Binder design against a protein-tyrosine-phosphatase from Reinekea thalattae

The binder covered a patch of the phosphatase where its C-terminal helix, the edge of its β-sheet and a loop come together. This surface mixes hydrophobic side chains with exposed backbone and acidic groups. The structures described here were computed, and so was every judgment that a swap strengthened, weakened or preserved binding.

Target sequence: MMKVLFVCLGNICRSPTAEAVLRQKLEQQSIHSVEVDSAGTAGYHIGNPPDERAIAAGKAKGYALSSLSARQLNVEDFNEFDLILAMDEANLRDIHHIQPKGSLATVAMASSFSEQSFINVADPYYGDAQGFYDVIQQCESIALGIIEHYKQDASR

Starting binder, 65 residues: QRDFSEAMSAFMRVIRANDDVDEAVEAAERALRESGVRGAQLAFIMYRLRRAYRRWRRRREERRQ

The two are predicted to dock like this:
């Protein structure tokens, strides 16, 4: 069982989108041995569903976000998850800042799994509707890369 | 693969010497980077390595009980 955690700032736009996209791709390929979750580096939105614009964009693309609820990254996540994936470089720095010594989770940029050249999944919160669709496209590329590496490992 | 075996060897050398997971991770990552391993491949090899180490440590603790 591999456990993947996507992390952004507020856990209402980017990381819940990444979670929903990877979960749907795993279901489409009948992969049941990977679990996905998301969290925020900040606690501004704890308990709230994803941003309505993220939910709408997700629904338009076939991804279910509306049942998700924001939570804050905590030290126990470093014992629970195998991969903790930052949506942007600021998220990565924040994750490293709270990471306990000797933790066994692998922390990396989510974009490292994409074949595309982007480094950051930009925060769409203050932008227009296109930003939310751009996040979905980037998350799809990330999810495919995660699945490809998982399948190669599982075939061993 | 040769990359995984080399990373694990570097990792376990440090674990056997001083049981320092953070230093062991650094040693394994350095070995991978020196072999040209980067990005997703680096991250996934480190995931496999940490998973193997976690199982090994759990079994060692069980034997001590």
């Amino acid at each position: 069982m591999m456990k993947v955690l996507f992390v952004c700032l507020g856990n209402i736009c980017r990381s819940p989108t990444a979670e929903a996209v990877l979960r749907q791709k795993l279901e489409q390929q009948s992969i049941h041995s990977v679990e996905v979750d998301s969290a925020g580096t900040a606690g501004y939105h704890i308990g709230n569903p994803p941003d309505e614009r993220a939910i709408a964009a997700g629904k338009a693309k076939g991804y279910a976000l509306s049942s998700l609820s924001a939570r804050q990254l905590n030290v126990e996540d470093f014992n629970e998850f195998d991969l903790i994936l930052a949506m942007d470089e600021a998220n990565l720095r924040d994750i490293h800042h709270i990471q306990p010594k000797g933790s066994l989770a692998t922390v990396a940029m989510a974009s490292s799994f994409s074949e595309q050249s982007f480094i950051n999944v930009a925060d769409p919160y203050y932008g227009d509707a296109q930003g939310f669709y751009d996040v979905i496209q980037q998350c799809e590329s990330i999810a495919l890369g995660i699945i490809e590496h998982y399948k190669q490992d599982a075939s061993r | 693969q040769r990359d995984f075996s080399e990373a694990m060897s570097a990792f376990m050398r440090v674990i056997r010497a001083n049981d320092d997971v953070d230093e062991a991770v650094e040693a394994a990552e350095r070995a991978l980077r020196e072999s040209g391993v980067r990005g997703a491949q680096l991250a996934f090899i480190m995931y496999r390595l940490r998973r193997a180490y976690r199982r090994w440590r759990r079994r060692r603790e069980e034997r001590r009980q």

In the starting model, the binder's third helix made most of the interface. Its early turns lay against target Met2, Ser112, Phe113, His149 and Tyr150, and its later turns reached target Asp82, Leu104 and Asp153. The second helix touched the target loop at Lys101 and Gly102. Every swap was made in the binder and compared with the reference, meaning the best design up to that point.

Design 1. The verdict on Tyr53→Ala was reduced predicted binding. Tyr53, in the third helix, had rested on target Leu104, and alanine held no steady contact. Binder Val21 and Asp22 also lost their original contacts with the loop, although Asp22 now leaned on target Gly102. The ring may have helped seat this whole end of the binder.

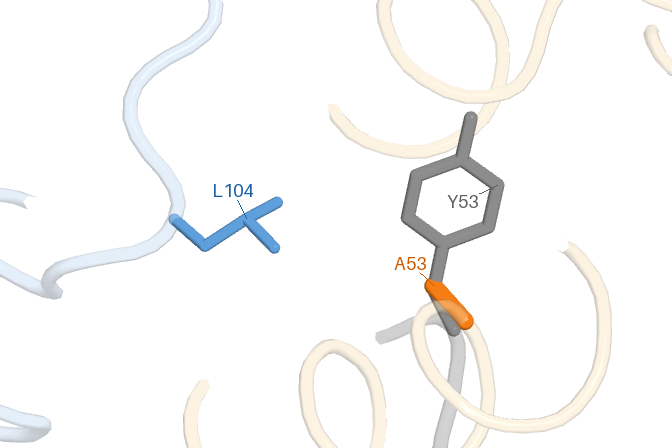
Tyr53→Ala beside target Leu104, with the old side chain gray, the new one orange and target residues blue. These views use one predicted model apiece and draw its polar contacts as dashes; the description keeps to bonds found in a majority of the models.

Design 2. Ala40→Gly, placed in the reference, shifted predicted binding favorably. At the start of the third helix, alanine had touched target Phe113 and His149 and formed a backbone-to-backbone hydrogen bond with target Ser112. Glycine kept only the hydrogen bond. Where backbones approach this closely, removing even a methyl group may let the helix settle more comfortably. This design became the reference.

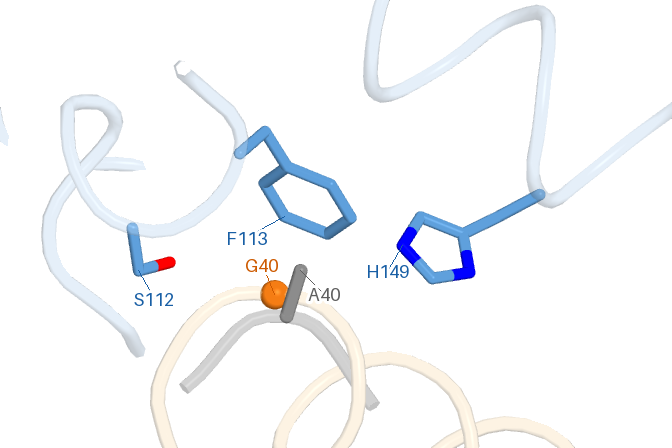
Ala40→Gly with target Ser112, Phe113 and His149.

Design 3. Tyr47→His was evaluated as a predicted loss. Midway along the third helix, both rings lay against target Met2 and Asp82, so the contacts did not explain the result. The smaller, more polar histidine may have covered this partly hydrophobic spot less well.

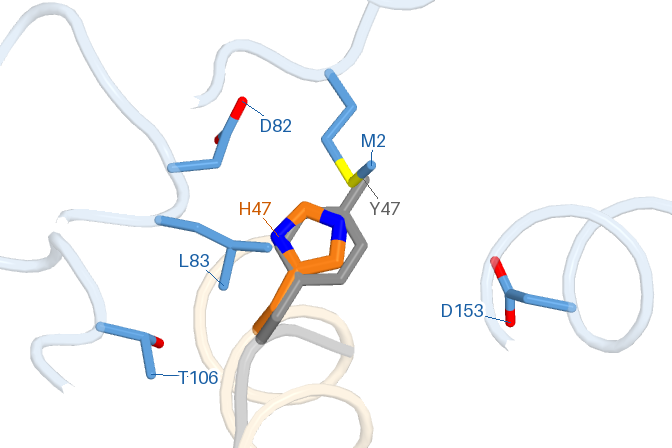
Tyr47→His with target Met2, Asp82, Leu83, Thr106 and Asp153.

Design 4. Asp22→Pro + Ala43→Leu + Arg50→Asp + Arg57→Lys pushed predicted binding sharply downward. No reliable bound arrangement emerged. In the reference, Asp22 had hydrogen-bonded to the backbone of target Gly102, Ala43 had touched target Phe113, and Arg50 had hydrogen-bonded to target Leu104 and Thr106. Arg57 had only grazed target Leu104. Proline can distort a helix and aspartate cannot replace arginine's hydrogen-bond donors, but no swap could be singled out.

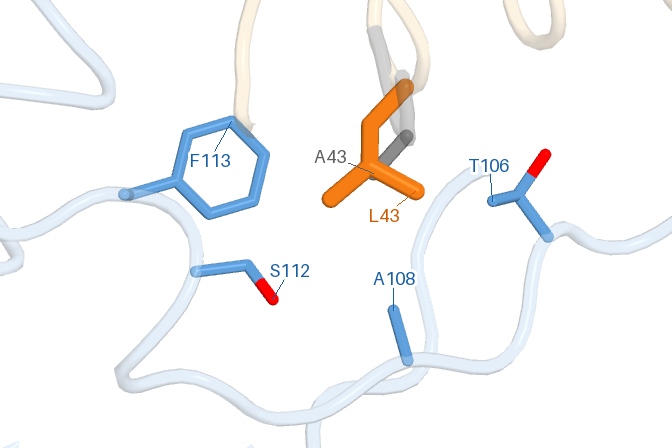
Ala43→Leu with target Thr106, Ala108, Ser112 and Phe113.

Design 5. For Val21→Tyr + Tyr53→Thr, the computed verdict was greatly reduced binding. Val21 had sat against target Gly102 and Tyr53 against target Leu104, and neither replacement kept a steady contact. The backbone hydrogen bonds from binder Asp22 and Arg50 to that loop disappeared too. The result echoed the loss of the ring in design 1, though the added bulk at 21 may have contributed.

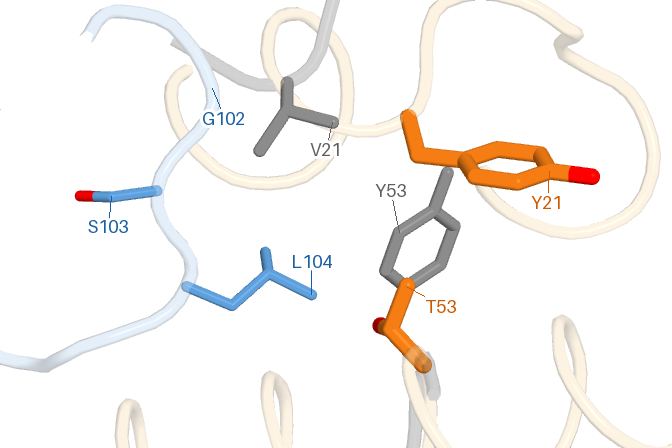
Val21→Tyr + Tyr53→Thr with target Gly102, Ser103 and Leu104.

Design 6. Introducing Gln41→Glu + Arg50→His moved predicted binding in a favorable direction. Position 41 only brushed target His149, before and after. His50 kept arginine's hydrogen bonds to target Thr106 and the Leu104 backbone, while its packing moved from Leu104 and Ala105 to Leu104 and Thr106. The backbone of binder Tyr47 gained a hydrogen bond to target Thr106, and binder Phe44 lost touch with target Phe113. A compact polar ring may suit this strand edge, but the swaps were not separated. Both were carried into the new reference.

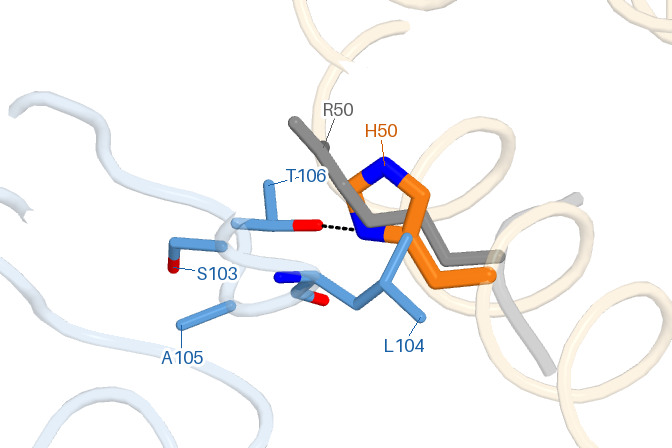
Arg50→His with target Ser103, Leu104, Ala105 and Thr106.

Design 7. Gly40→Ala + Phe44→Leu + Met46→Ala + Arg51→Lys came out as a large predicted loss. The binder could not be placed with confidence. Phe44 had lain among target Met2, His149, Tyr150 and Asp153, Arg51 had paired with target Asp153, and Met46 had skimmed target Thr106. Restoring Ala40 beside target Ser112 undid an earlier gain, but the other swaps could also have mattered.

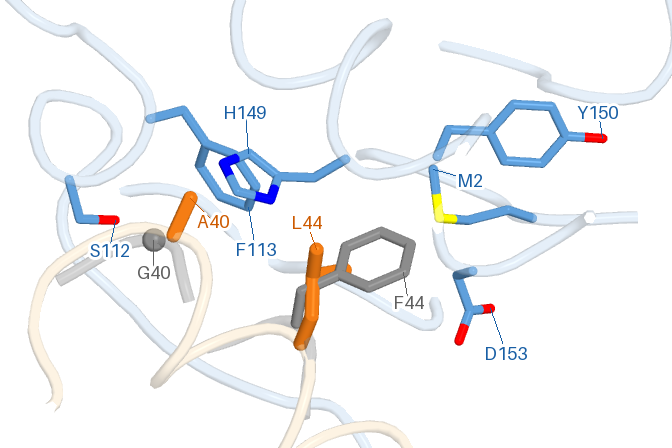
Phe44→Leu + Gly40→Ala with target Met2, Ser112, Phe113, His149, Tyr150 and Asp153.

Design 8. Asp3→Arg + Phe44→Met left predicted binding essentially where it was. Position 3, in the first helix, had no steady target contact in either form. Met44 kept target Met2, His149 and Asp153 and exchanged Tyr150 for Phe113, suggesting that a long, flexible hydrophobic chain could stand in for the ring. Hydrogen bonds from binder Tyr47 to target Thr106 and from binder Arg54 to target Leu104 were lost. The reference was retained.

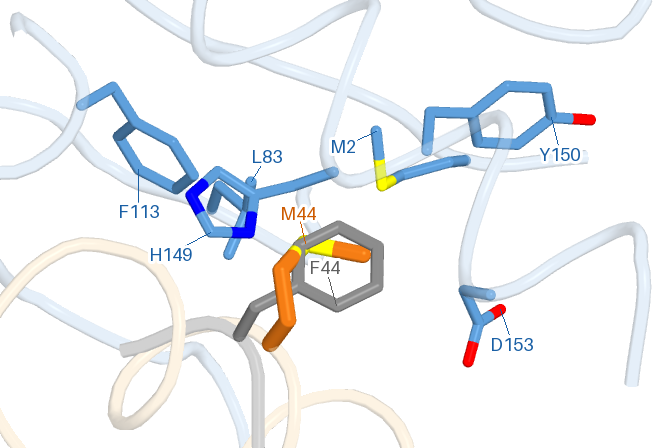
Phe44→Met with target Met2, Leu83, Phe113, His149, Tyr150 and Asp153.

Design 9. The verdict on Phe44→Met + Tyr47→Ile was roughly unchanged predicted binding. Met44 sat as in design 8. Ile47 gave up target Met2 and the Thr106 hydrogen bond, kept Asp82 and reached Leu83. Binder Arg54 lost its salt bridge to target Asp82 and its hydrogen bond to target Leu104. Binder Arg51 picked up Asp82 and the backbone of target Met1, which may have compensated. Neither swap was kept.

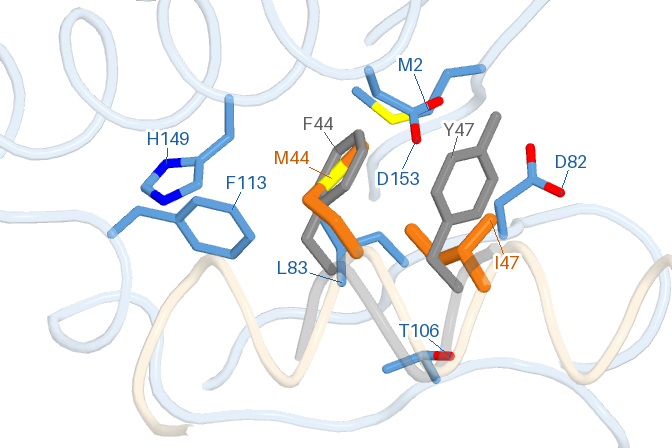
Phe44→Met + Tyr47→Ile with target Met2, Asp82, Leu83, Thr106, Phe113, His149 and Asp153.

Design 10. Glu41→Ala + Phe44→Val, placed in the reference, shifted predicted binding very unfavorably. Position 41 remained marginal beside target His149. Val44 touched target Phe113, His149 and Asp153 but reached neither Met2 nor Tyr150, and the hydrogen bond from binder Tyr47 to target Thr106 was lost. Since methionine had kept target Met2 and been tolerated, valine was plausibly too short, although removing Glu41 may have added to the cost.

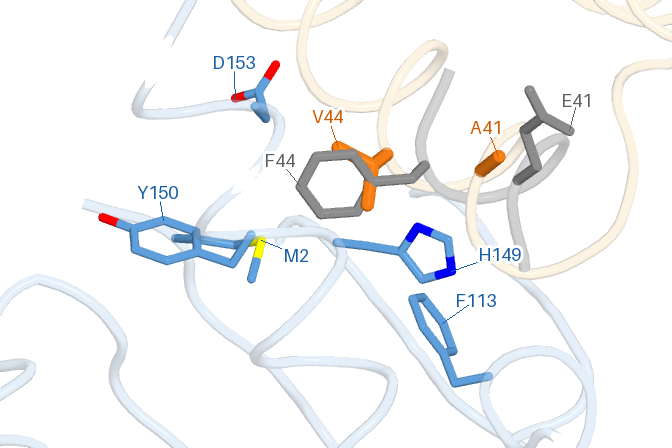
Phe44→Val + Glu41→Ala with target Met2, Phe113, His149, Tyr150 and Asp153.

Design 11. Ala43→Leu + Arg48→His registered as a predicted loss. Leu43 added target Ala108 to alanine's contact with Phe113. His48 replaced arginine's salt bridge to target Asp153 with a hydrogen bond and avoided the like charge of target Arg156. Binder Glu41 gained a backbone hydrogen bond to target His149 and binder Phe44 reached target Phe113, while binder Tyr47 lost its bond to target Thr106. Leucine may have crowded the interface, or histidine may have suited the acidic site poorly.

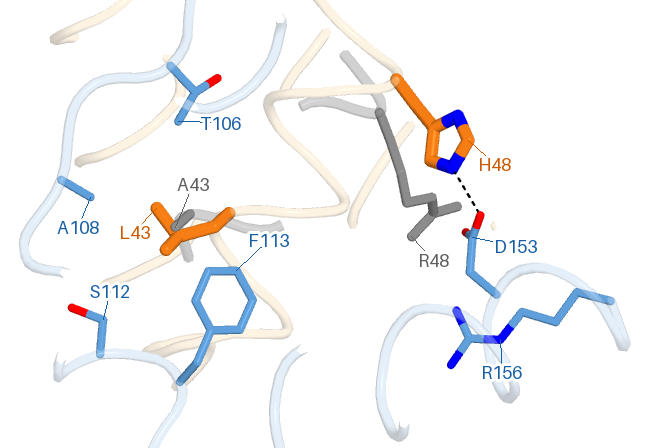
Ala43→Leu + Arg48→His with target Thr106, Ala108, Ser112, Phe113, Asp153 and Arg156.

Design 12. Tyr47→Ile alone moved predicted binding in neither direction appreciably. Isoleucine traded tyrosine's contacts with target Met2, Asp82 and Thr106 for packing against target Leu83. Binder Arg51 again took over target Asp82 from Arg54, which also lost its hydrogen bond to target Leu104. Set beside the histidine result, this suggested that hydrophobic bulk mattered more here than an aromatic ring. The reference kept its tyrosine.

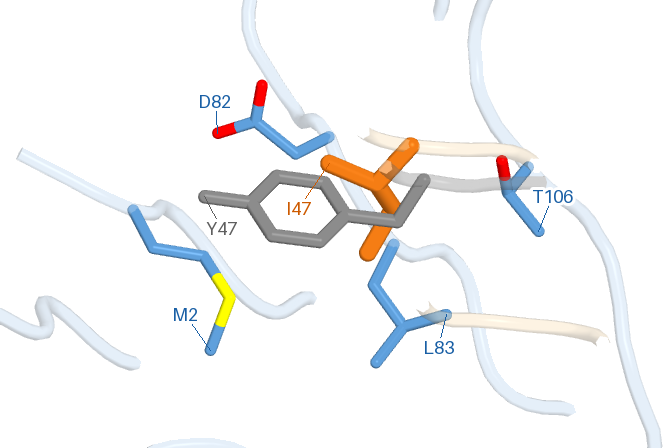
Tyr47→Ile with target Met2, Asp82, Leu83 and Thr106.

Design 13. The computed verdict on Val21→Gly + Gly40→Asp + Tyr47→Phe + His50→Arg was much weaker binding. No dependable complex was obtained. The swaps altered the residues that had faced target Gly102, Ser112, Met2 and Thr106, respectively. A charged side chain at the close backbone approach of position 40 was a reasonable suspect, but its effect was not isolated.

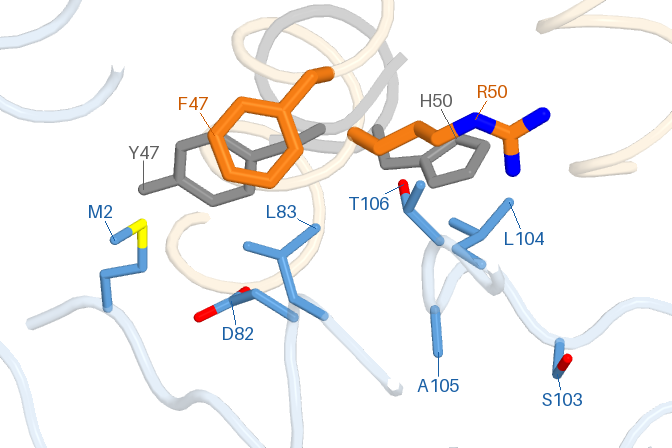
Tyr47→Phe + His50→Arg with target Met2, Asp82, Leu83, Ser103, Leu104, Ala105 and Thr106.

Design 14. Adding Asp22→Tyr + His50→Val to the reference lowered predicted binding steeply. Tyr22 kept none of aspartate's hold on target Lys101 and Gly102. Val50 still touched target Leu104, but its nonpolar side chain could not replace histidine's hydrogen bonds to that backbone and to target Thr106. Binder Tyr47 and Arg54 lost their hydrogen bonds to this stretch as well. Polar partners appeared important along it, though the cost could not be divided between the swaps.

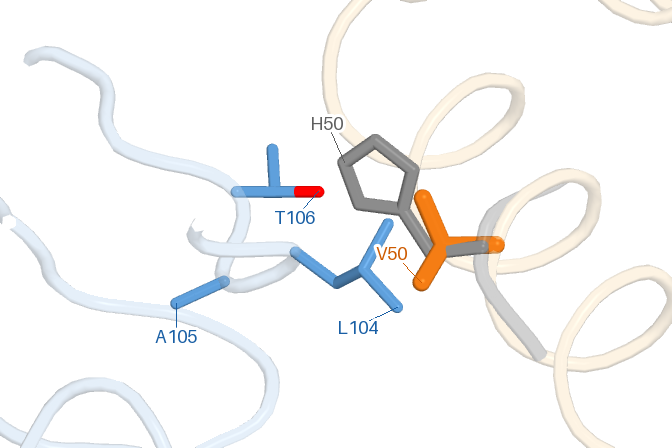
His50→Val with target Leu104, Ala105 and Thr106.

Design 15. Arg54→Met was assessed as a predicted loss. Late in the third helix, arginine had formed a salt bridge with target Asp82 and a hydrogen bond to the target Leu104 backbone. Methionine kept only the packing on Leu104. Designs 9 and 12 had shed the same polar contacts harmlessly, but there binder Arg51 had stepped in, so leaving target Asp82 without a positive partner may have been the cost.

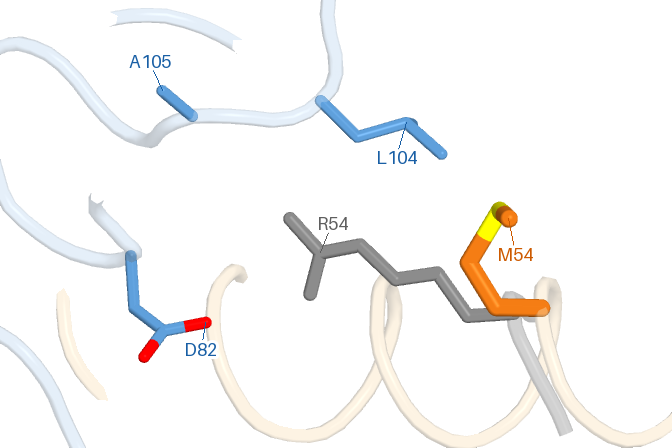
Arg54→Met with target Asp82, Leu104 and Ala105.

Design 16. Arg48→Lys made little difference to predicted binding. Lysine scarcely reached target Asp153, giving up the salt bridge but also the close approach to target Arg156, and binder Phe44 gained target Phe113. The lost attraction and relieved repulsion may have offset each other. This salt bridge thus seemed dispensable, and its loss alone was unlikely to explain design 11. Arg48 stayed in the reference.

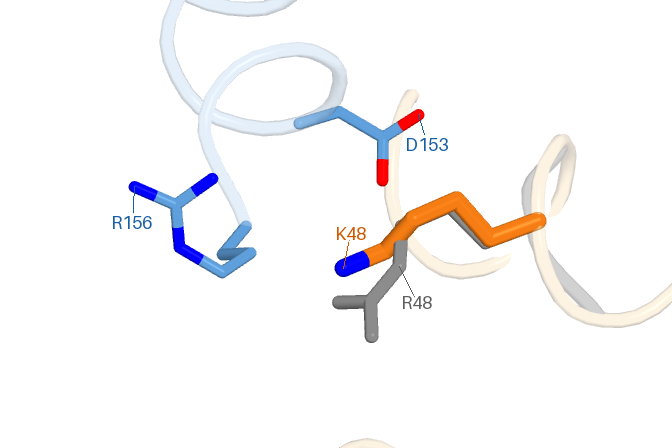
Arg48→Lys with target Asp153 and Arg156.

Design 17. The verdict on Asp19→Gly + Val25→Thr + Ala43→Val + Phe44→Met was improved predicted binding. Position 19, in a loop, and position 25, in the second helix, made no steady target contact before or after. Val43 reached target Ala108 as well as Phe113, and Met44 again exchanged target Tyr150 for Phe113. Binder Tyr47 gained target Leu83 and lost its bond to target Thr106. Because earlier Met44 designs had been neutral, valine may have helped by filling space with less bulk than leucine, but indirect effects from 19 and 25 remained possible. All four swaps entered the reference.

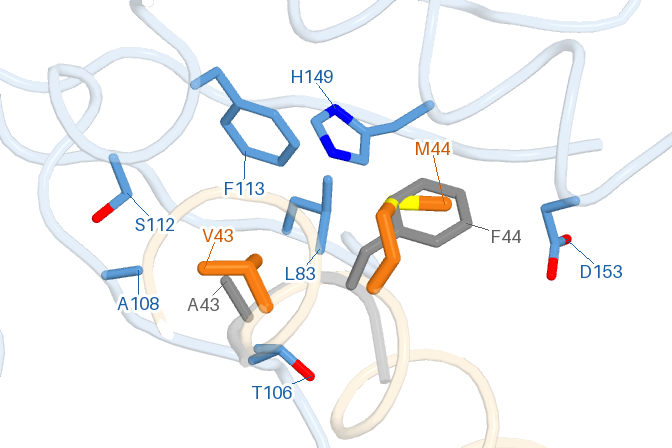
Phe44→Met + Ala43→Val with target Leu83, Thr106, Ala108, Ser112, Phe113, His149 and Asp153.

Design 18. Asp22→Phe + Glu41→Ile + His50→Arg + Arg57→Lys, placed in the reference, shifted predicted binding unfavorably. Phe22 lost aspartate's contacts with target Lys101 and Gly102. Arg50 hydrogen-bonded to the target Ala105 backbone in place of Leu104 and Thr106, and binder Arg54 lost its bond to target Leu104. Ile41 remained peripheral to target His149, and Lys57 lost a faint contact with target Leu104. As in design 14, a loosened hold on the loop was a plausible cause.

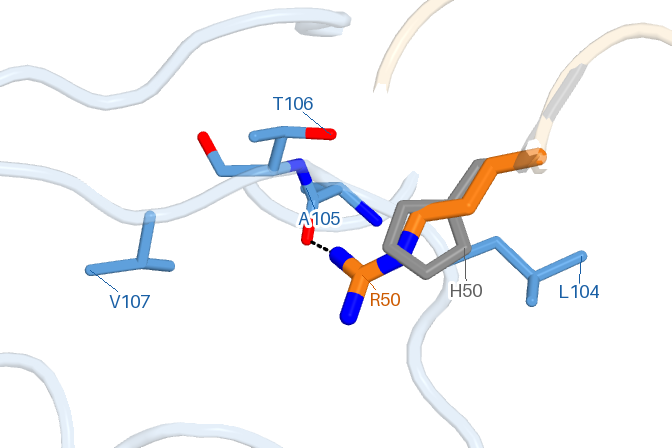
His50→Arg with target Leu104, Ala105, Thr106 and Val107.

Design 17 was the best overall, with a confidently modelled interface and far better predicted binding than the start. It carried Asp19→Gly + Val25→Thr + Ala40→Gly + Gln41→Glu + Ala43→Val + Phe44→Met + Arg50→His.

Final binder sequence: QRDFSEAMSAFMRVIRANGDVDEATEAAERALRESGVRGGELVMIMYRLHRAYRRWRRRREERRQ

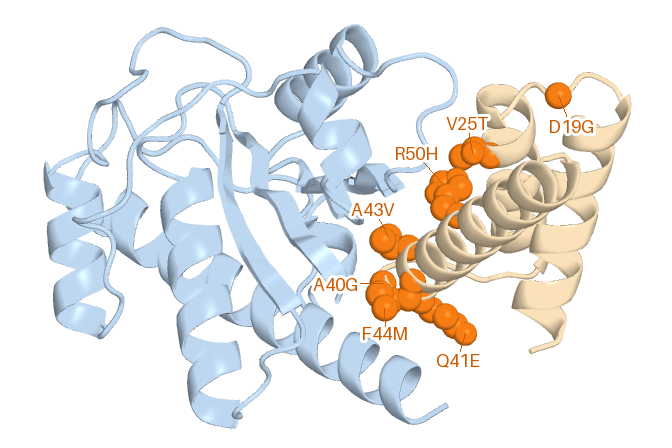
The final complex, with the target pale blue, the binder pale orange and side chains that differ from the start shown as orange spheres.

For this target, the predictions favored a helix with a hydrophobic center and polar contacts along the loop and strand edge. Glycine was preferred at binder position 40, against the target Ser112 backbone. The center took valine at 43 against target Ala108 and Phe113, methionine or phenylalanine at 44 reaching target Met2, and tyrosine or isoleucine at 47 near target Leu83. The best design held the loop and strand edge with Val21 and Asp22 at target Gly102, His50 at target Leu104 and Thr106, and Tyr53 and Arg54 on target Leu104. Position 48 accepted arginine or lysine.

The predictions most directly disfavored alanine at 40 or 53, histidine at 47 and methionine at 54. Valine at 44 or 50, leucine at 43, aspartate at 40, and aromatic residues or proline at 22 also appeared only in poorer designs, but always alongside other swaps, so the case for avoiding them was less certain.